# Substitutions in an antibody Fv against a TrmB domain protein

The target is the transcription regulator TrmB N-terminal domain-containing protein from Archaeoglobaceae.

Target sequence: MNCETILECFYGINDSDAQIYRLLIKRNLKIEEISQILGRGENSVYKSLQKLLIAGLVVREKKVLPGGGYYYTYRSVSPGKLAEEMRRIMKEWCEKVAFTINEFEEKFGGD

Starting Fv, with heavy (HC) and light (LC) chains each numbered sequentially: VH: QVQLVQSGAEVKKPGSSVKVSCKASGGSFYDQKISWVRQAPGQGLEWMGGIFLLVDATNYAQKFQGRVTITADESSAYMELSSLRSEDTAVYYCATQDLIPGVLTTLYWGQGTLVTVSS VL: DIQMTQSPSTLSASVGDRVTITCRASQNINNHLAWYQQKPGKAPNLLIYKASTLHTGVPSRFSGSGSGTEFTLTISSLQPDDLATYYCQQSNNGSTFGQGTKVEVK

Here is the predicted structure of the unmutated complex.
Amino acid sequence: MNCETILECFYGINDSDAQIYRLLIKRNLKIEEISQILGRGENSVYKSLQKLLIAGLVVREKKVLPGGGYYYTYRSVSPGKLAEEMRRIMKEWCEKVAFTINEFEEKFGGD
Amino acid sequence: QVQLVQSGAEVKKPGSSVKVSCKASGGSFYDQKISWVRQAPGQGLEWMGGIFLLVDATNYAQKFQGRVTITADESSAYMELSSLRSEDTAVYYCATQDLIPGVLTTLYWGQGTLVTVSS
Amino acid sequence: DIQMTQSPSTLSASVGDRVTITCRASQNINNHLAWYQQKPGKAPNLLIYKASTLHTGVPSRFSGSGSGTEFTLTISSLQPDDLATYYCQQSNNGSTFGQGTKVEVK
């Protein structure tokens, strides 16, 4: 397995996407702020945020401006909630694999 | 605000290495961007590299790639420059940037560390 | 690495003059540009960040403008305390300083 972190392995995001996730754990930031903090172009940040939103790793909130118009702020889903989800999925997969192993043994070893 | 205290001045021979330290007072480096900047006598500021523990990122200026190593923990940061030459004589600064909304780009500089490289 | 070019290298002006320093980036850096003031023997002090935002405690005679590749620091009325070397810094990708502008009194 070539992925560096559990987030990269489990959710199929790359290292630069994961950096945005970590930044947003305790912060609500808009794209311009994320861009400046990480030294990345706004288009690159936007693409990473779209991947993170689709994966369910971040959420966004619309902020309405006094003169009309709006912008979004982004915040990560808590690491605790993600760990819960990952443990649940792993348990389900382990149970399915164990069942498949038992079927293999019954077919070829137990008979 | 984090106060930065750097290690003392050093005199080094060409070909050796130097390791300058920077300690945080009253805070943590974990969610701060830490930069190392040097200034040779009578010259301008030169960014050497930086580390950002929160996102597990370390970056080096191309000029120093292969000679500089920047490390840190929550309370201390270190810059090690190897294969020293006389041109490396400079004051070396650490600087941090808080990520608090509203002050995101404010830099706080250490007092500087003079490193003299002479034979 | 992004190159930052400041002009002029040295600037001579009288107290009360309007002073303008220009910084050009080799590629688009949006507004990720800061200005610093440095006096001899001291660490640099932040003046302007995000191209145009005045840092707390900086006199209002300082202002910044620009975006993309062209940026300007302006001192509306030069004071004796403003005699220093000024640097721009980009933080869009890694970091790079301009070579500095020394401001002197005529």

All structures and binding effects here are predicted by computation, not measured.

## HC F52L+L99I+L104W and LC N93F

This combination is predicted to be harmful. In the starting design, HC Phe52 lies against target Leu23 and Ile37, HC Leu99 and Leu104 also meet Ile37, and LC Asn93 grazes target Gly39. The new design cannot be placed reliably, so its contacts are unknown. Reshaping three side chains around one isoleucine may spoil their fit.

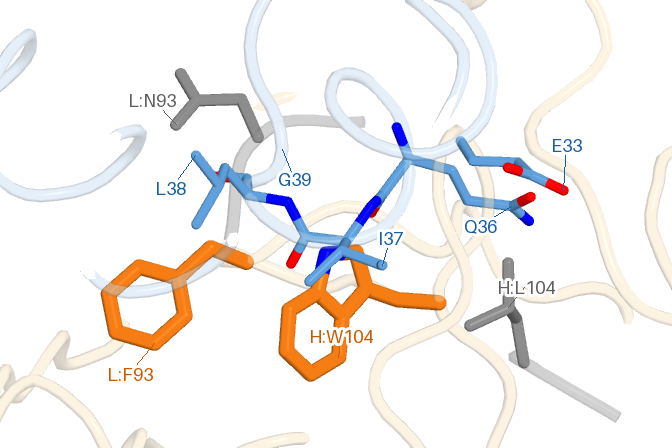
HC L104W and LC N93F are overlaid on the parent's pose near target Gln36, Ile37 and Gly39, with old side chains gray, new ones orange and target residues blue. Dashes in these pictures mark polar contacts in a single prediction; the text goes by what most predictions agree on, which may be fewer bonds.

## HC F52L+L54E+V55A+A57N

These CDR-H2 substitutions are predicted to be helpful, and the design becomes the parent. HC Glu54 trades the leucine's backbone hydrogen bond to target Arg22 for salt bridges with Lys26 and Arg27. Where HC Ala57 only brushed target Gln19, Asn57 packs against Gln19 and Leu38, hydrogen bonding to the former and to the latter's backbone. HC Asp56 gains a backbone bond to target Gln19, and HC Asp31 switches its salt bridge from target Arg27 to Lys26.

The polar gains plausibly outweigh some lost packing: HC Leu52 only skims target Leu23 and Ile37, and HC Ala55 no longer reaches target Leu38.

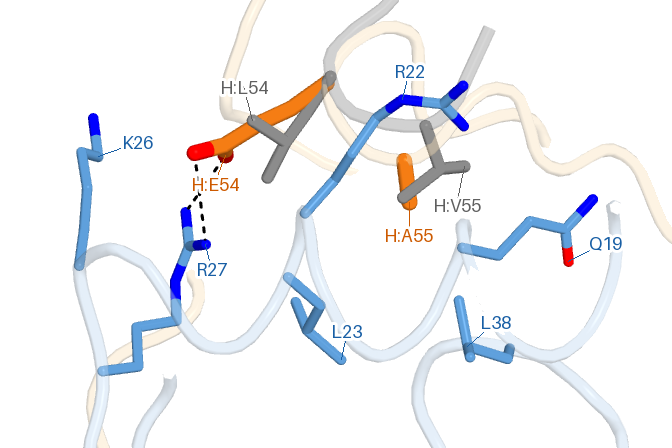
HC L54E+V55A is shown with target Gln19, Arg22, Lys26 and Arg27.

## HC L99W and LC H32Q

The pair is predicted to be very harmful. In the parent, HC Leu99 rests on target Arg27 and Ile37, while LC His32 contacts target Glu32 and hydrogen bonds to Gln36. No dependable pose emerges for the new design. Tryptophan may be too bulky, or glutamine may poorly replace a flat ring.

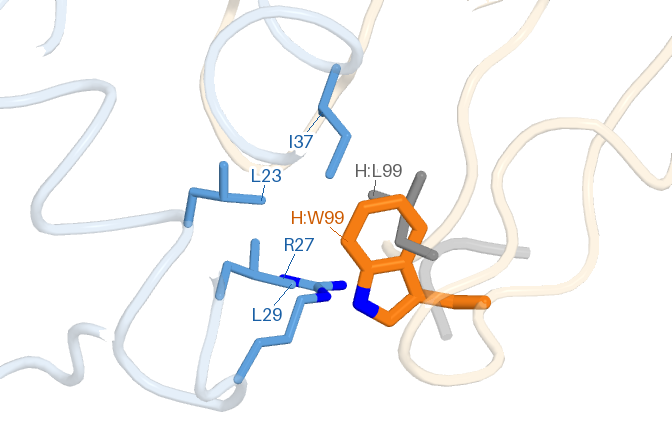
HC L99W is overlaid on the parent's pose beside target Arg27, Leu29 and Ile37.

## HC A55V+L99T+G102S+T105S

Together these substitutions are predicted to be harmful. HC Val55 adds packing against target Arg22 and Leu23, and HC Thr99 exchanges packing on target Arg27 for another hydrogen bond to it. HC Ser102 loses the glycine's backbone bond to target Glu33, while HC position 105 makes no lasting contact either way. The losses in CDR-H3 may outweigh the added contacts.

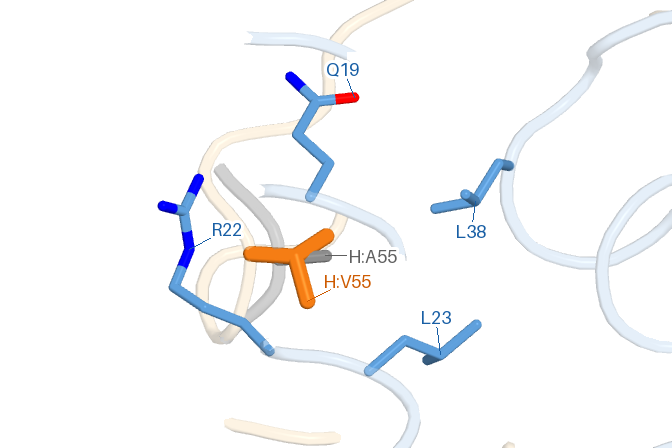
HC A55V is shown with target Gln19, Arg22, Leu23 and Leu38.

## HC L52F+D56E+N57I and LC N92H

This design's substitutions are predicted to be harmful. HC Phe52 regains its packing on target Leu23 and Ile37, HC Glu56 adds a salt bridge to target Arg22, and LC position 92 stays peripheral. However, HC Ile57 keeps only the asparagine's packing, losing the hydrogen bonds to target Gln19 and the Leu38 backbone. Removing the partner of those polar groups is a plausible cost.

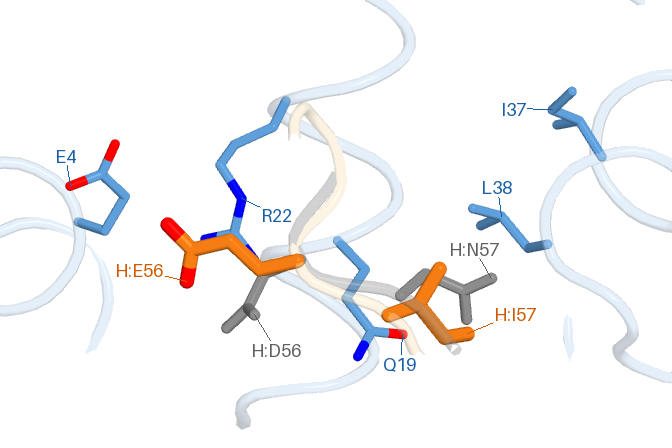
HC D56E+N57I appears beside target Gln19, Arg22 and Leu38.

## HC E54M and LC H32K

The predicted effect is very harmful, and the model finds no trustworthy pose. Methionine cannot make the salt bridges of HC Glu54 to target Lys26 and Arg27. Lysine puts a flexible cation where the LC His32 ring meets target Glu32 and Gln36. This design alone cannot separate the two effects.

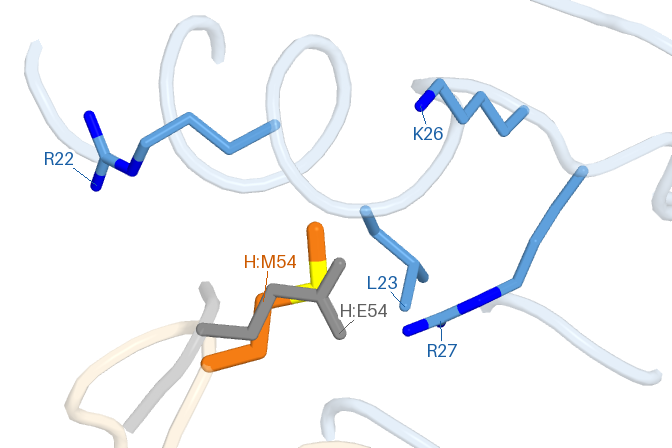
HC E54M is shown with target Leu23, Lys26 and Arg27.

## HC L53R and LC G94L

These two substitutions are predicted to be helpful, and both are carried forward. LC Leu94 reaches target Gly39, where the binder's glycine had no stable contact. Lacking a side chain, Gly39 probably leaves backbone exposed for leucine to cover. HC position 53 has no steady contact before or after, so any contribution is likely indirect.

Other contacts shift too. HC Lys33 gains packing on target Ile37, HC Leu99 packs on target Glu33 instead of Arg27, and HC Gly102 gains a backbone bond to target Gln36.

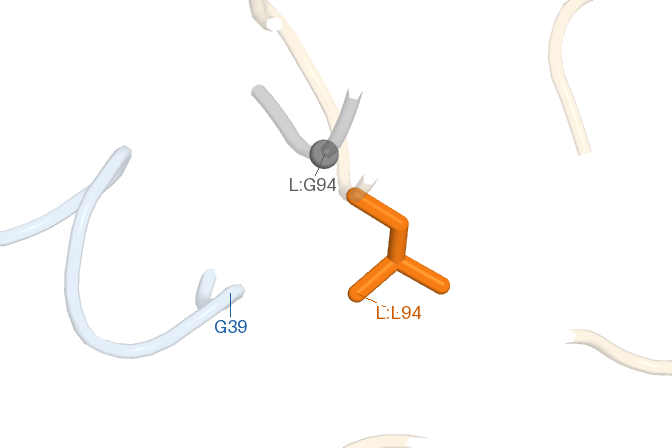
LC G94L is shown with target Gly39.

## HC D56Q+N57T

Changing these neighbors is predicted to be harmful. HC Gln56 leans on target Arg22 but loses the backbone bond to Gln19. HC Thr57 retains only packing on target Leu38, giving up both of the asparagine's hydrogen bonds. As with isoleucine, the result suggests that packing cannot replace this polar network.

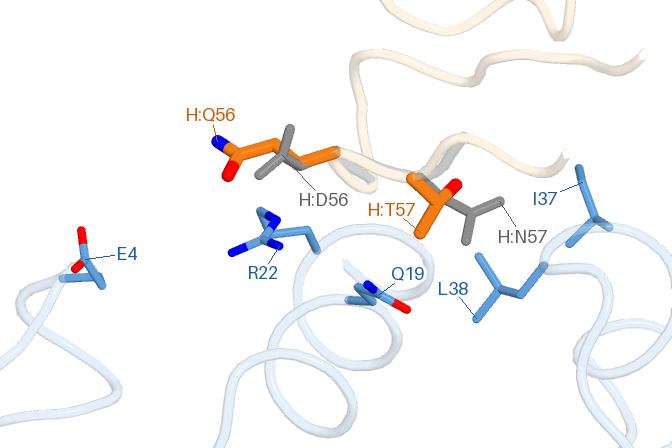
HC D56Q+N57T appears beside target Gln19, Arg22 and Leu38.

## HC D56N+N57H+L104S and LC H32N

This set is predicted to be very harmful. In the parent, HC Asp56 and Asn57 bond to target Gln19, HC Leu104 covers target Gln36 and Ile37, and LC His32 meets target Glu32 and Gln36. The new pose is too uncertain to read, but disturbing both patches at once may leave too little to anchor the Fv.

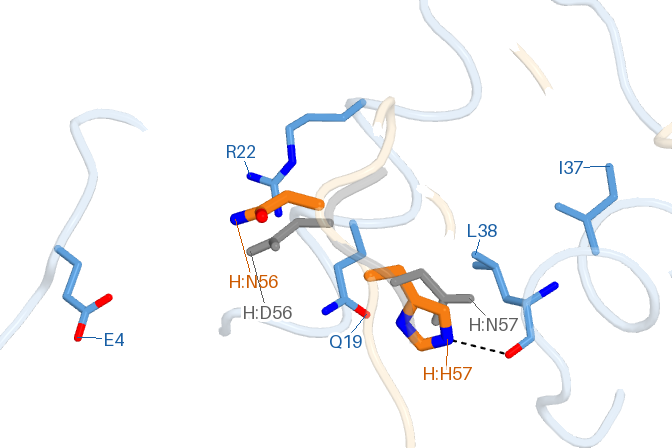
HC D56N+N57H is shown with target Gln19, Arg22 and Leu38.

## HC F29I+E54M

The pair is predicted to be harmless, with no real gain, so the parent stays. HC position 29 has no stable target contact with either side chain. HC Met54 gives up the salt bridge to target Arg27 and packs on Leu23, which may compensate. This tolerance points toward LC H32K as the larger problem in the earlier methionine design, although the parents differ.

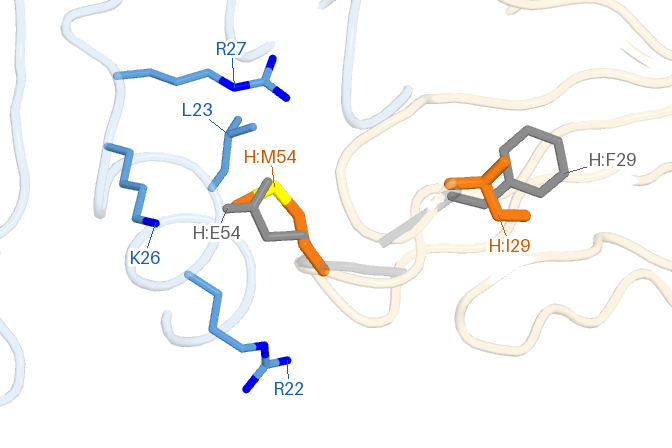
HC F29I+E54M appears with target Leu23, Lys26 and Arg27.

## HC D31E+L99F

These substitutions are predicted to be very harmful. HC Glu31 keeps the aspartate's salt bridge to target Lys26 and backbone bond to Arg27. HC Phe99 still meets target Glu33 and Ile37 but loses Leu29, and HC Lys33 stops packing on Ile37. The rigid ring may fit poorly, though these modest changes do not fully explain so large a penalty.

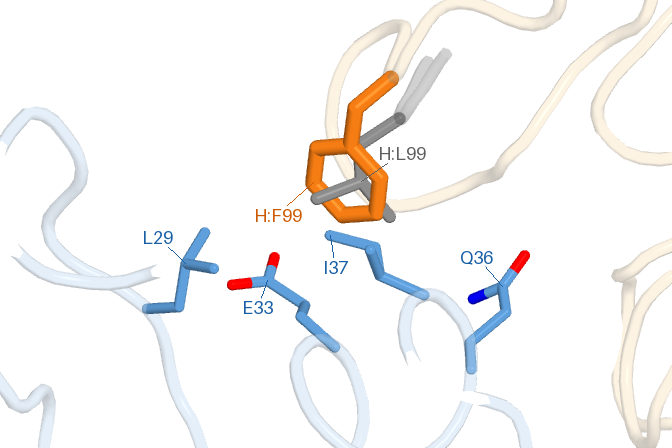
HC L99F is shown with target Leu29, Glu33 and Ile37.

## HC N57D+L99F+V103F and LC S91G

The combination is predicted to be very harmful and yields no reliable pose. In the parent, HC Val103 and LC Ser91 merely brush target Gln36, so suspicion falls more on the other two sites. Phenylalanine again replaces HC Leu99 beside target Ile37. Aspartate, unlike HC Asn57, has no side-chain donor to offer the target Leu38 backbone.

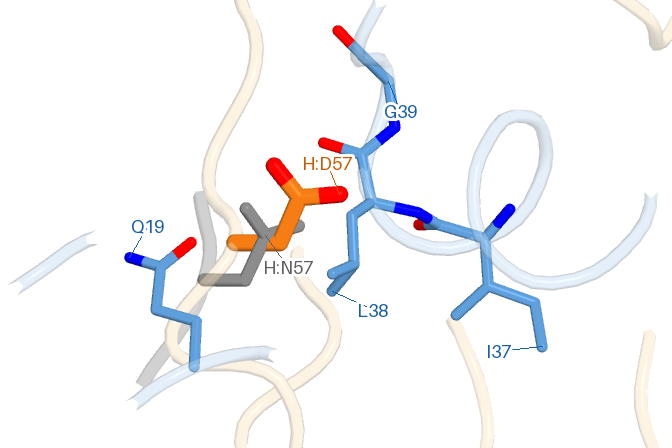
HC N57D is overlaid on the parent's pose near target Gln19 and Leu38.

## HC P101D and LC H32Y

This pair is predicted to be helpful and gives the new parent. LC Tyr32 keeps the histidine's packing on target Gln36 but loses its contacts with Glu32, including a hydrogen bond. HC position 101 has no persistent contact in either design. The contacts do not explain the gain, which might reflect the broader ring or a change in CDR-H3 flexibility or charge.

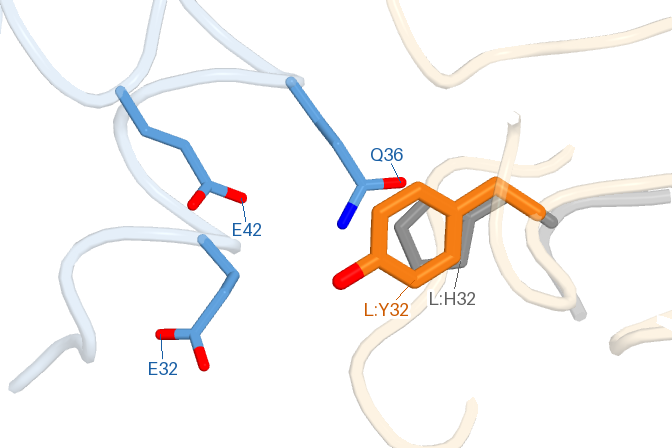
LC H32Y is shown with target Glu32, Gln36 and Glu42.

## HC E54M and LC Y32F

The change is predicted to be harmless but no better, and is not kept. HC Met54 replaces the salt bridge to target Arg27 with packing on Leu23 and Lys26, while HC Asp98 picks up a bridge to that arginine. LC Phe32 lies against target Glu32 as well as Gln36, suggesting that the tyrosine hydroxyl is dispensable.

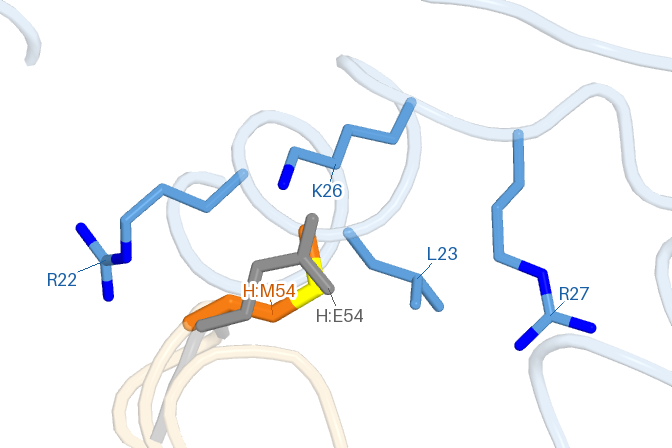
HC E54M appears beside target Leu23, Lys26 and Arg27.

## HC D31N and LC N92D

These exchanges are predicted to be harmful. HC Asn31 hydrogen bonds to target Arg27 and packs against it, but the salt bridge to Lys26 disappears, as does the bridge from HC Glu54 to target Arg27. LC position 92 has no steady contact in either form, so weaker charge pairing is the likelier cause.

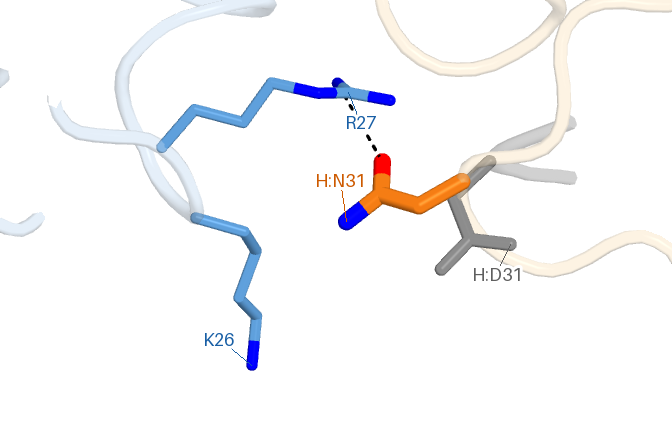
HC D31N is shown with target Lys26 and Arg27.

## HC G102K and LC L94E

Adding these charges is predicted to be harmful. HC Lys102 keeps the backbone bond to target Gln36 and adds packing on Glu33, but sits near target Lys30, which probably repels it. LC Glu94 loses the leucine's contact with target Gly39, and HC Asn59 loses its bond to the target Leu38 backbone. Either substitution could be responsible.

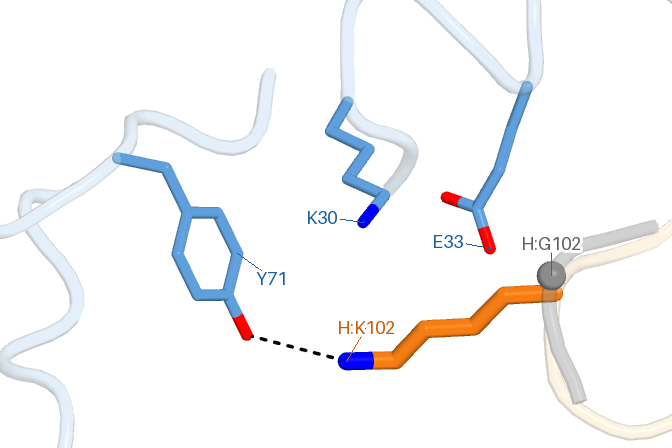
HC G102K is shown with target Lys30, Glu33 and Tyr71.

## HC F52L+L53R+L54E+V55A+A57N+P101D and LC H32Y+G94L

These accumulated substitutions give the best design overall, predicted to be far better than the start.

Final sequence: VH: QVQLVQSGAEVKKPGSSVKVSCKASGGSFYDQKISWVRQAPGQGLEWMGGILREADNTNYAQKFQGRVTITADESSAYMELSSLRSEDTAVYYCATQDLIDGVLTTLYWGQGTLVTVSS VL: DIQMTQSPSTLSASVGDRVTITCRASQNINNYLAWYQQKPGKAPNLLIYKASTLHTGVPSRFSGSGSGTEFTLTISSLQPDDLATYYCQQSNNLSTFGQGTKVEVK

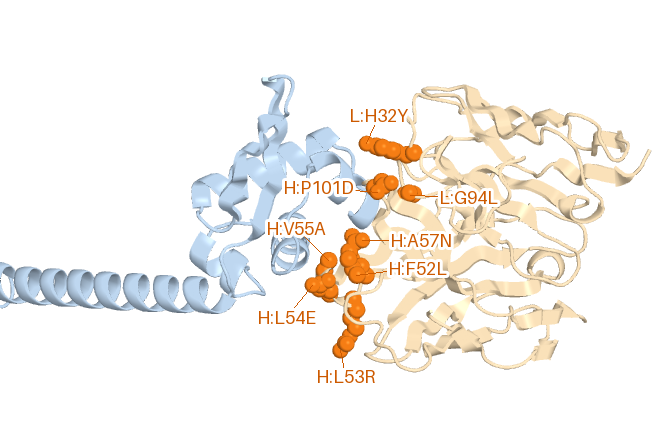
The final complex has the target in pale blue and the binder in pale orange, with side chains that differ from the start as orange spheres.

The predictions favor a binder that covers target Gln36 and Ile37 with leucines at HC 99 and 104 and an aromatic ring at LC 32, while LC Leu94 reaches target Gly39. Hydrogen bonds surround this patch: HC Asp56 and Asn57 engage target Gln19, and HC Lys33, Asn57 and Asn59 engage the target backbone at Ile37 and Leu38. Target Lys26 and Arg27 favor an acidic partner at HC 31, whereas HC 54 accepts glutamate or methionine.

Because every design combines substitutions, these preferences remain inferences. The predictions argue against replacing HC Leu99, especially with an aromatic residue, removing the HC Asn57 amide, losing the ring at LC 32, or placing a positive charge beside target Lys30.